# Fitting a minibinder to a NifU-family protein

The target is a NifU-family protein from Verrucomicrobiota, part of the SUF system that assembles iron-sulfur clusters.

Target sequence: MSDPLHELYQDIILDHNKRPRHYGRLEGHSLHAEGYNPLCGDKIQVYVKLNQGTLEAVQFEAAACAICKASASMMTEALNGQGLESAEAIAQRVEALLTTDLEVDFEVEGSIAALAGVRKFPARIKCATLPWRTYQAALQGDSRVEAD

Its site combines helices rich in charged side chains with loops bearing cysteines. Facing it is a helical minibinder of 83 residues.

Starting sequence: GNLEDYAALFLIMDPDDEGNIRREIRMLFEEVKDMSPEEFLDLMRFMADELLEMYENGRITYEEYIQYLEALRRLAELWFRSR

Computed backbone of the complex, before any changes:
Amino acid sequence: MSDPLHELYQDIILDHNKRPRHYGRLEGHSLHAEGYNPLCGDKIQVYVKLNQGTLEAVQFEAAACAICKASASMMTEALNGQGLESAEAIAQRVEALLTTDLEVDFEVEGSIAALAGVRKFPARIKCATLPWRTYQAALQGDSRVEAD
Amino acid sequence: GNLEDYAALFLIMDPDDEGNIRREIRMLFEEVKDMSPEEFLDLMRFMADELLEMYENGRITYEEYIQYLEALRRLAELWFRSR
Repeated sequence: MSDPLHELYQDIILDHNKRPRHYGRLEGHSLHAEGYNPLCGDKIQVYVKLNQGTLEAVQFEAAACAICKASASMMTEALNGQGLESAEAIAQRVEALLTTDLEVDFEVEGSIAALAGVRKFPARIKCATLPWRTYQAALQGDSRVEAD
Repeated sequence: GNLEDYAALFLIMDPDDEGNIRREIRMLFEEVKDMSPEEFLDLMRFMADELLEMYENGRITYEEYIQYLEALRRLAELWFRSR
């Protein structure tokens, strides 16, 4: 439990809360959805701009717990610049990482692997998945999604 | 095990962000609300010791140390009032 790698993951999550990536409203012709977790009151806005099947911009705003905000920040980092097929594969892998007993492959997952420990805390899993489900809702033309 | 996990959850919050702190305290309370008083006091002592060690080792500033201690006090206040 006092694994130096464990400490590095905590610092990564804190960094994404203090310095969220791609933070802010994106106006104009953006795709957009709102995500809400009624248990803790997390609220997130996800903004997407597509250009010829590529995610030209993925941005977010949040009033949320640390896990949700860090997850959203990591999501924008992972998705910006991806094609839609690659982005879908990333989102499906992250959902599996957070919701199942899937072995964590840190070389594949990068900073998102820092969230895998959330599986120990079932109530926190929804905090971690909400940004990704909000992104998927935005792409599907749904204006909002709610954590179970 | 579990004590270190709860400390890890506590330490990922930004101590300068009240919105972060409020939600983390509420979520952590849901994790610990059914502990016995003995278990909860053991957790409080463990977390206070962990914070002091971090401050003494230079991993957090004095101001951050005080902010984390205030958040810990708020969790304890919530826990005892729920009794």

Every structure and binding outcome here comes from computation, and none from experiment. Each variant is made from the baseline, meaning the best design so far, and compared with it.

## The surface around target A66 and R124

Problem: Do D5N, I12Y, E24I and E31M bring about stronger binding than the starting baseline?

Solution: No, predicted binding weakens greatly. In the baseline, binder D5 and E24 form salt bridges with target K120 and R124, while binder I12 nestles against target Q10, I13, A66 and I67. The variant has no reliable pose, plausibly because it removes both charges and crowds a packed position.

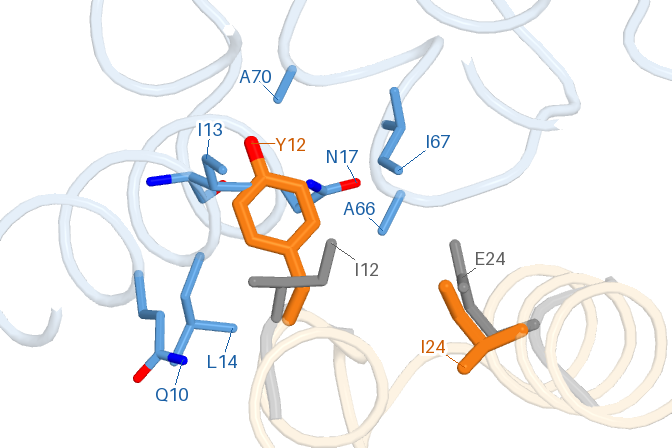
I12Y and E24I, laid onto the baseline pose near target I13, A66 and I67, with old side chains gray, new ones orange and target residues blue. Throughout, dashed lines are the polar contacts of just the one model drawn; the text goes by what most predictions agree on, which may be fewer bonds.

Problem: Would you expect L9Q and E24K to loosen the binder's hold?

Solution: Yes, the modelled hold loosens sharply, and no convincing complex emerges. Binder L9 normally rests on target F121 and R124, a job that probably suits polar glutamine less well. Lysine at binder position 24 would also bring a positive charge toward that arginine.

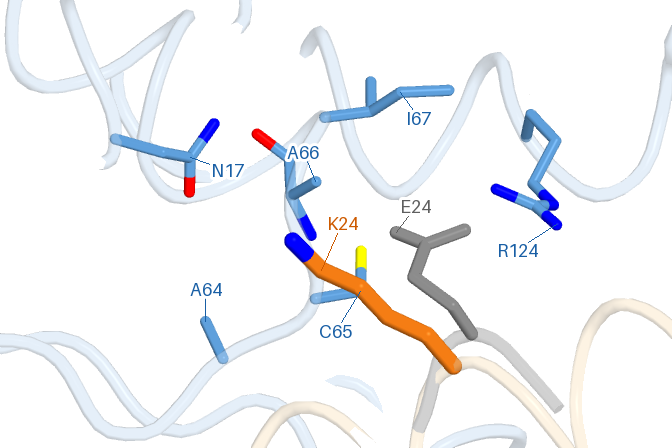
E24K, laid onto the baseline pose beside target A66 and R124.

Problem: Are L9W, E24I and R59L neutral as far as binding goes?

Solution: No, they are predicted to be highly detrimental. The binder docks differently, with its W9 on target L14, away from target F121 and R124. The salt bridges from binder E24 to target R124 and binder R59 to target E7 disappear, which may help explain the move.

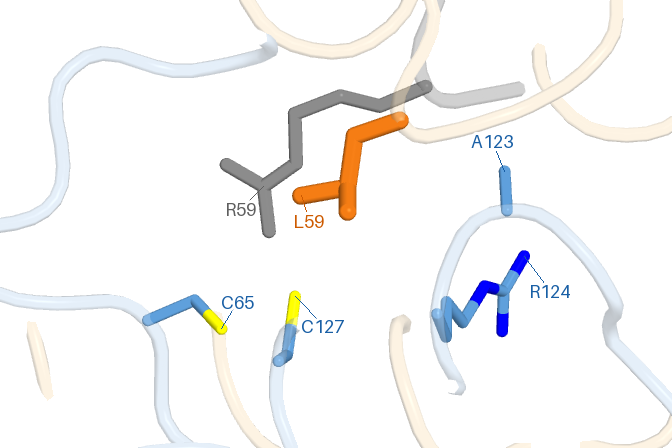
R59L near target A123, R124 and C127, with the baseline binder laid onto the variant's pose.

## The patch around target G41 and C65

Problem: Can you tell whether L9I, L11I, R23K and R59F damage the interface?

Solution: Yes, binding is expected to suffer badly. Binder I9 keeps leucine's partners, and binder K23 still lies against target A64 and C65 while adding a hydrogen bond to target G41. Binder F59, however, cannot maintain the salt bridge to target E7. That loss is a suspect, though the contacts do not clearly explain so large a drop.

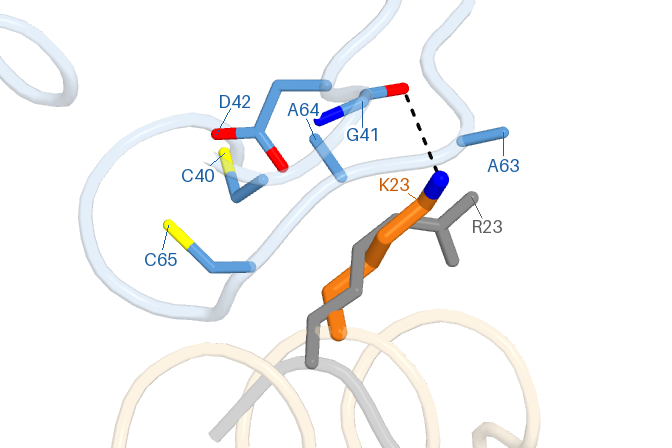
R23K beside target G41, A64 and C65.

Problem: Do R23G, E24P, M27Q and R59K leave binding unchanged?

Solution: No, computed binding falls steeply, leaving no dependable pose. Glycine and proline tend to destabilize helices, and both land in binder helix 2, which covers target A63 through A66. Binder M27, which lies against target C40, A123 and R124, also turns polar.

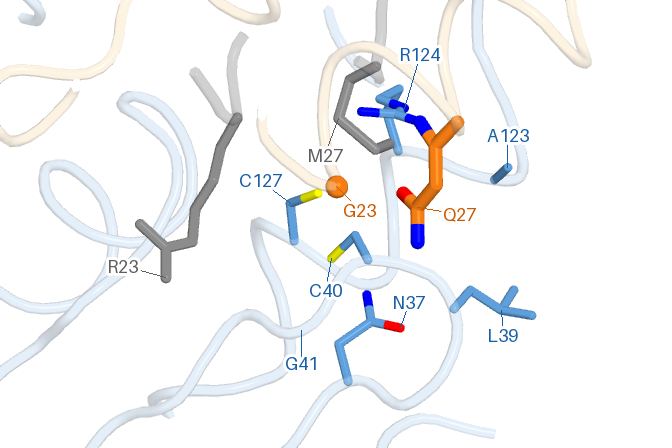
M27Q and R23G near target C40, G41, A123 and R124.

Problem: Do R23S and Q67R give stronger binding than the baseline?

Solution: Yes, stronger binding is predicted, and both mutations carry forward. Where arginine lay across target A63, A64 and C65, binder S23 keeps the cysteine contact and hydrogen-bonds to target D42. Binder N20 and R26 gain hydrogen bonds to the target backbone, and binder D14 gains a salt bridge with target K18, perhaps reflecting a closer fit. Binder position 67 makes no lasting contact either way, but an indirect contribution remains possible.

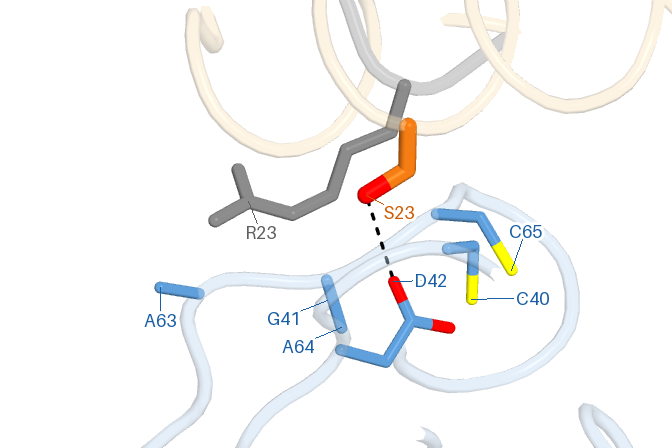
R23S beside target D42 and C65.

## Target K18 and the cysteine patch

Problem: Would you expect E50V and E64R to loosen the hold?

Solution: Yes, the predicted hold loosens. Binder E64 pairs with target K18, so arginine probably turns attraction into repulsion. A new salt bridge from binder D16 to the same lysine apparently fails to compensate. Binder position 50 loses only a glancing contact with target M1.

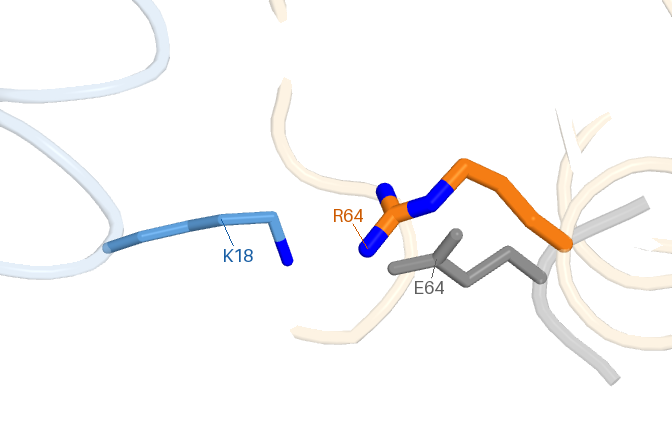
E64R beside target K18.

Problem: Is the combination of D14Y, G19W and M27E neutral for binding?

Solution: No, it is computed to be very harmful, and the binder cannot be placed with confidence. Binder D14 gives up the charge that pairs with target K18, and tryptophan may not fit where binder G19 skims target A63 through C65. M27E also introduces a charge where methionine packs among target C40, C65, R124 and C127.

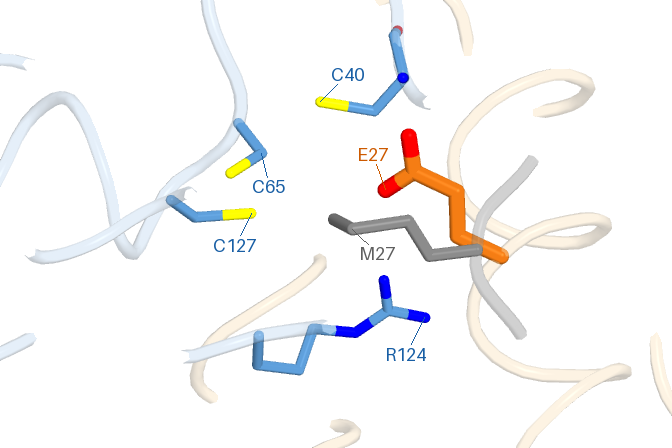
M27E among target C40, C65, R124 and C127.

Problem: Would you say S23R and E50Y damage the interface?

Solution: Yes, modelled binding suffers heavily. Binder R23 trades serine's hydrogen bond to target D42 for a salt bridge, while binder Y50 only brushes the target. But the pose shifts, separating binder I12 from target Q10 and binder D17 from target K69, and breaking a backbone hydrogen bond between binder N20 and target A64. These losses may outweigh the new contacts.

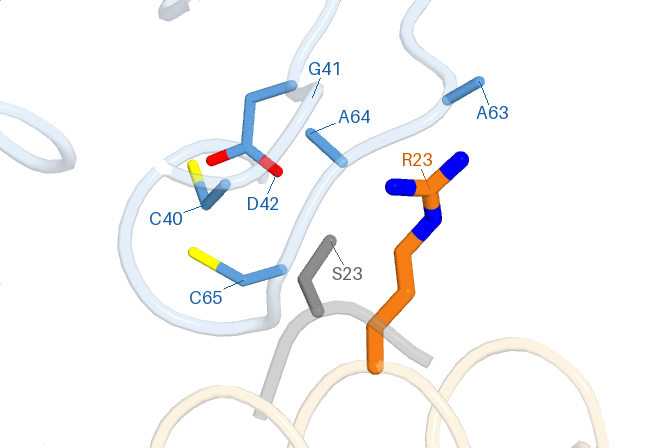
S23R beside target D42, A63, A64 and C65.

Problem: Is binding unchanged by D5F, L9W and M27D?

Solution: No, predicted binding drops a long way, with no trustworthy pose. Two bulky rings replace binder D5 and L9 beside target F121, removing the charge that pairs with target K120. Aspartate at binder position 27 is probably too short and polar to reproduce methionine's packing on the target cysteines.

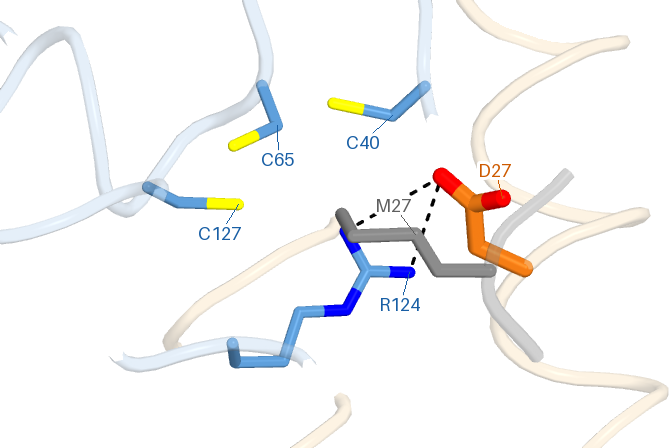
M27D among target C40, C65, R124 and C127.

## Along target Q10, I13 and N17

Problem: Do I12T, S23R, E24D and L51I strengthen binding over the baseline?

Solution: Yes, computed binding strengthens, and all four mutations join the baseline. Binder D24 keeps the salt bridge to target R124, adds packing on target C65 and A66, and hydrogen-bonds to the latter's backbone. The smaller binder T12 lets go of target A66 and I67, while binder L9 picks up that isoleucine. Binder R23 hydrogen-bonds to the backbone of target G41 and A63, and binder I51 stays off the interface.

S23R thus appears in both a loss and a gain, suggesting that its value depends on the accompanying mutations.

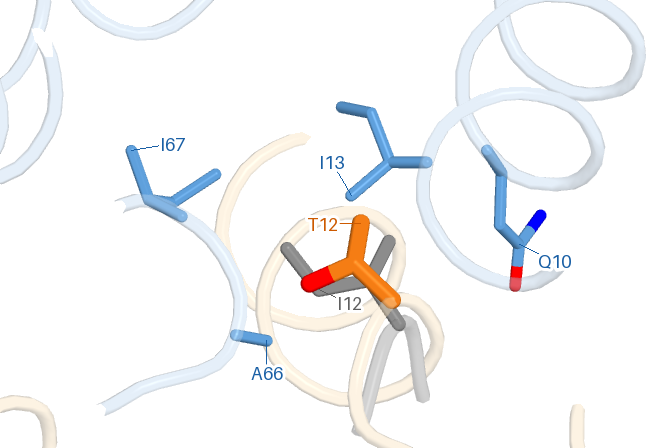
I12T near target Q10, I13, A66 and I67.

Problem: Should A8L, L11F and N20G loosen the binder's grip?

Solution: Yes, a looser grip is predicted. Binder N20 hydrogen-bonds to target N17 and the backbone of target A64, and glycine loses both links. Binder F11 only grazes target Q10, where leucine packed. New packing by binder L8 on target Q10 and G117 seems too little to make up the difference.

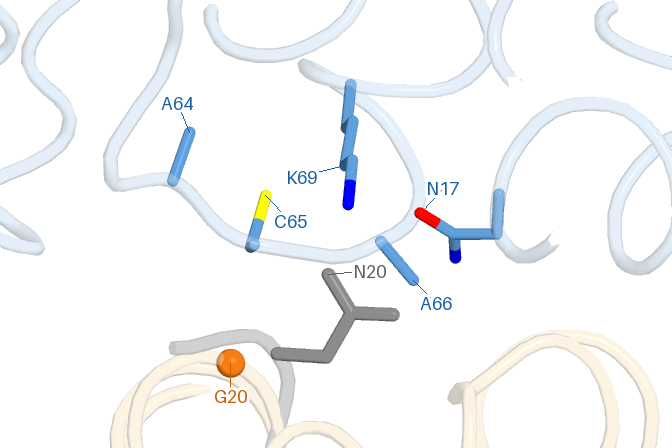
N20G near target N17, A64 and A66.

Problem: Are L11A, N20Q and E50Y neutral for binding?

Solution: No, they are predicted to be beneficial, and all three carry forward. Binder Q20 preserves asparagine's hydrogen bonds, and its longer side chain also reaches target C65. Binder A11 gains a hydrogen bond from its backbone to target Q10, perhaps because alanine leaves more room, and binder M27 regains target C65 and C127. The gain comes even though binder Y50 loses glutamate's hydrogen bonds to target M1 and S2.

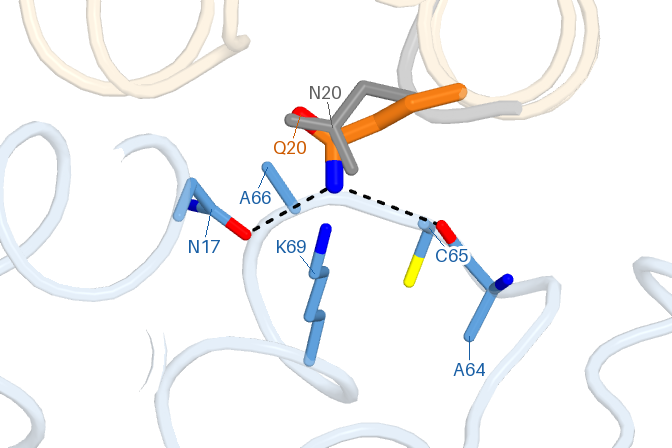
N20Q near target N17, A64, C65 and A66.

## The rim, from target M1 to K69 and F121

Problem: Can you tell whether E53M and N57E harm the interface?

Solution: No harm is predicted, as binding stays about level. Binder E53 touches target M1 but sits near the like charge of target E7, so losing both interactions may be an even trade. Binder position 57 has no consistent target partner before or after.

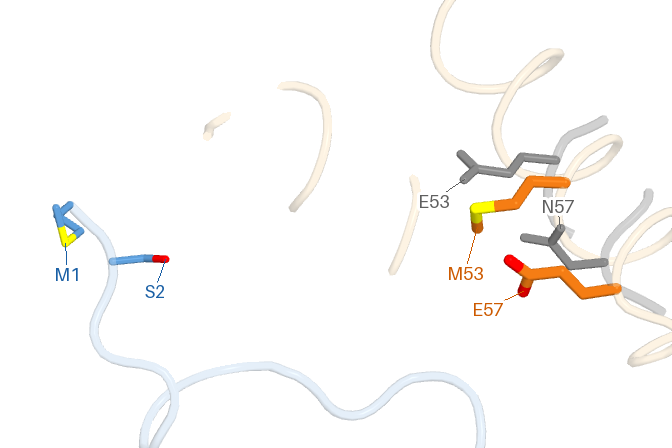
E53M and N57E with target M1 and S2.

Problem: Do D17V and L28Q leave binding as it is?

Solution: No, modelled binding goes down sharply, and the pose becomes uncertain. Valine cannot replace the salt bridge from binder D17 to target K69. Binder L28 hardly meets target R124, so any harm from glutamine might come through the binder's own fold.

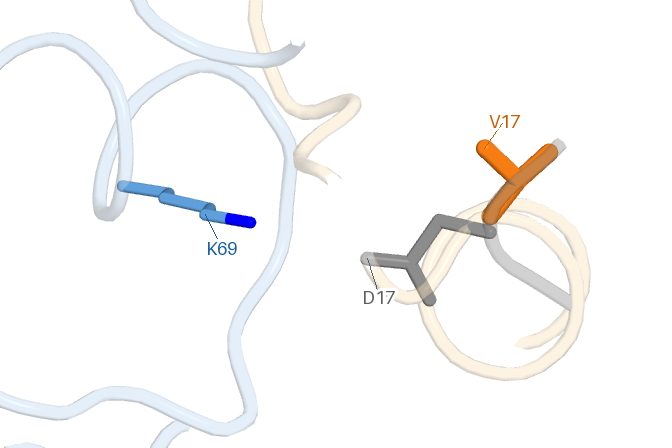
D17V, laid onto the baseline pose beside target K69.

Problem: Do Y6I, A11L and Y68H produce stronger binding than the baseline?

Solution: No, predicted binding weakens. Binder I6 still rests on target F121, and binder position 68 loses only a faint contact with target L14. Binder L11 lacks alanine's backbone hydrogen bond to target Q10, consistent with a preference for a small residue there. Binder M27 also loses target C65, and binder E31 its salt bridge with target R124.

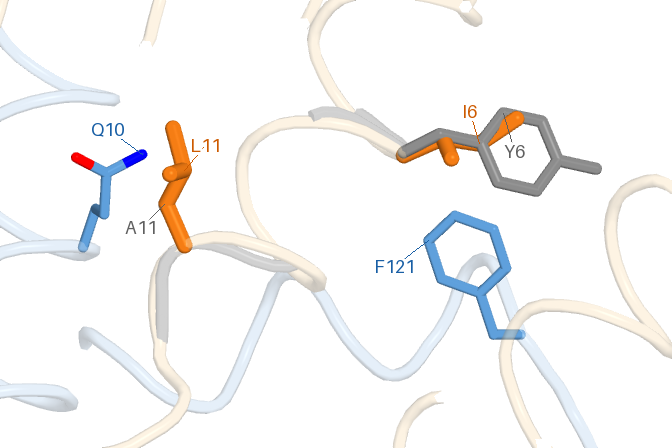
A11L and Y6I near target Q10 and F121.

## The whole interface

The best design carries L11A, I12T, N20Q, E24D, E50Y, L51I and Q67R. It is predicted to bind far better than the start, with a confidently modelled interface.

Final sequence: GNLEDYAALFATMDPDDEGQIRRDIRMLFEEVKDMSPEEFLDLMRFMADYILEMYENGRITYEEYIRYLEALRRLAELWFRSR

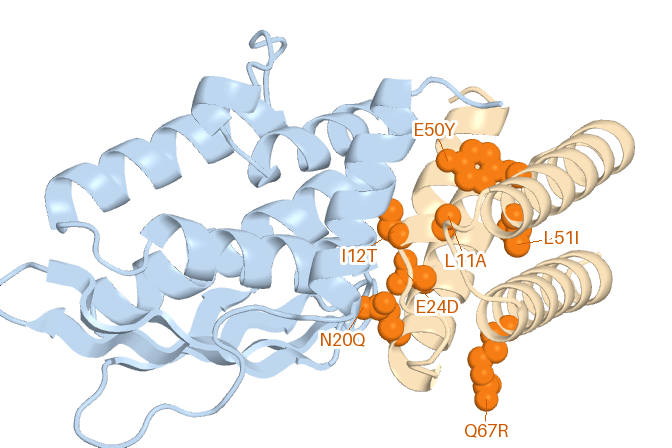
The final complex, with the target pale blue, the binder pale orange and side chains that differ from the start as orange spheres.

What does this target want? Mutations always come in groups here, so preferences at single positions are inferences. At the center, the predictions favor an acid at binder position 24 facing target R124, methionine at 27 against the target cysteines, and leucine at 9 on target F121. They also favor an amide at binder position 20 to link target N17 and A64, and small residues at binder positions 11 and 12. Binder position 23 can take serine or arginine, depending on its neighbors.

Around the rim, the predictions favor complementary charges: binder D5, D17 and E64 opposite target K120, K69 and K18, and binder R59 opposite target E7 and D11. They disfavor variants that remove or reverse these charges, put an acid at binder position 27, add bulky rings at binder positions 9, 11, 12 or 19, or introduce glycine or proline into the binder's second helix.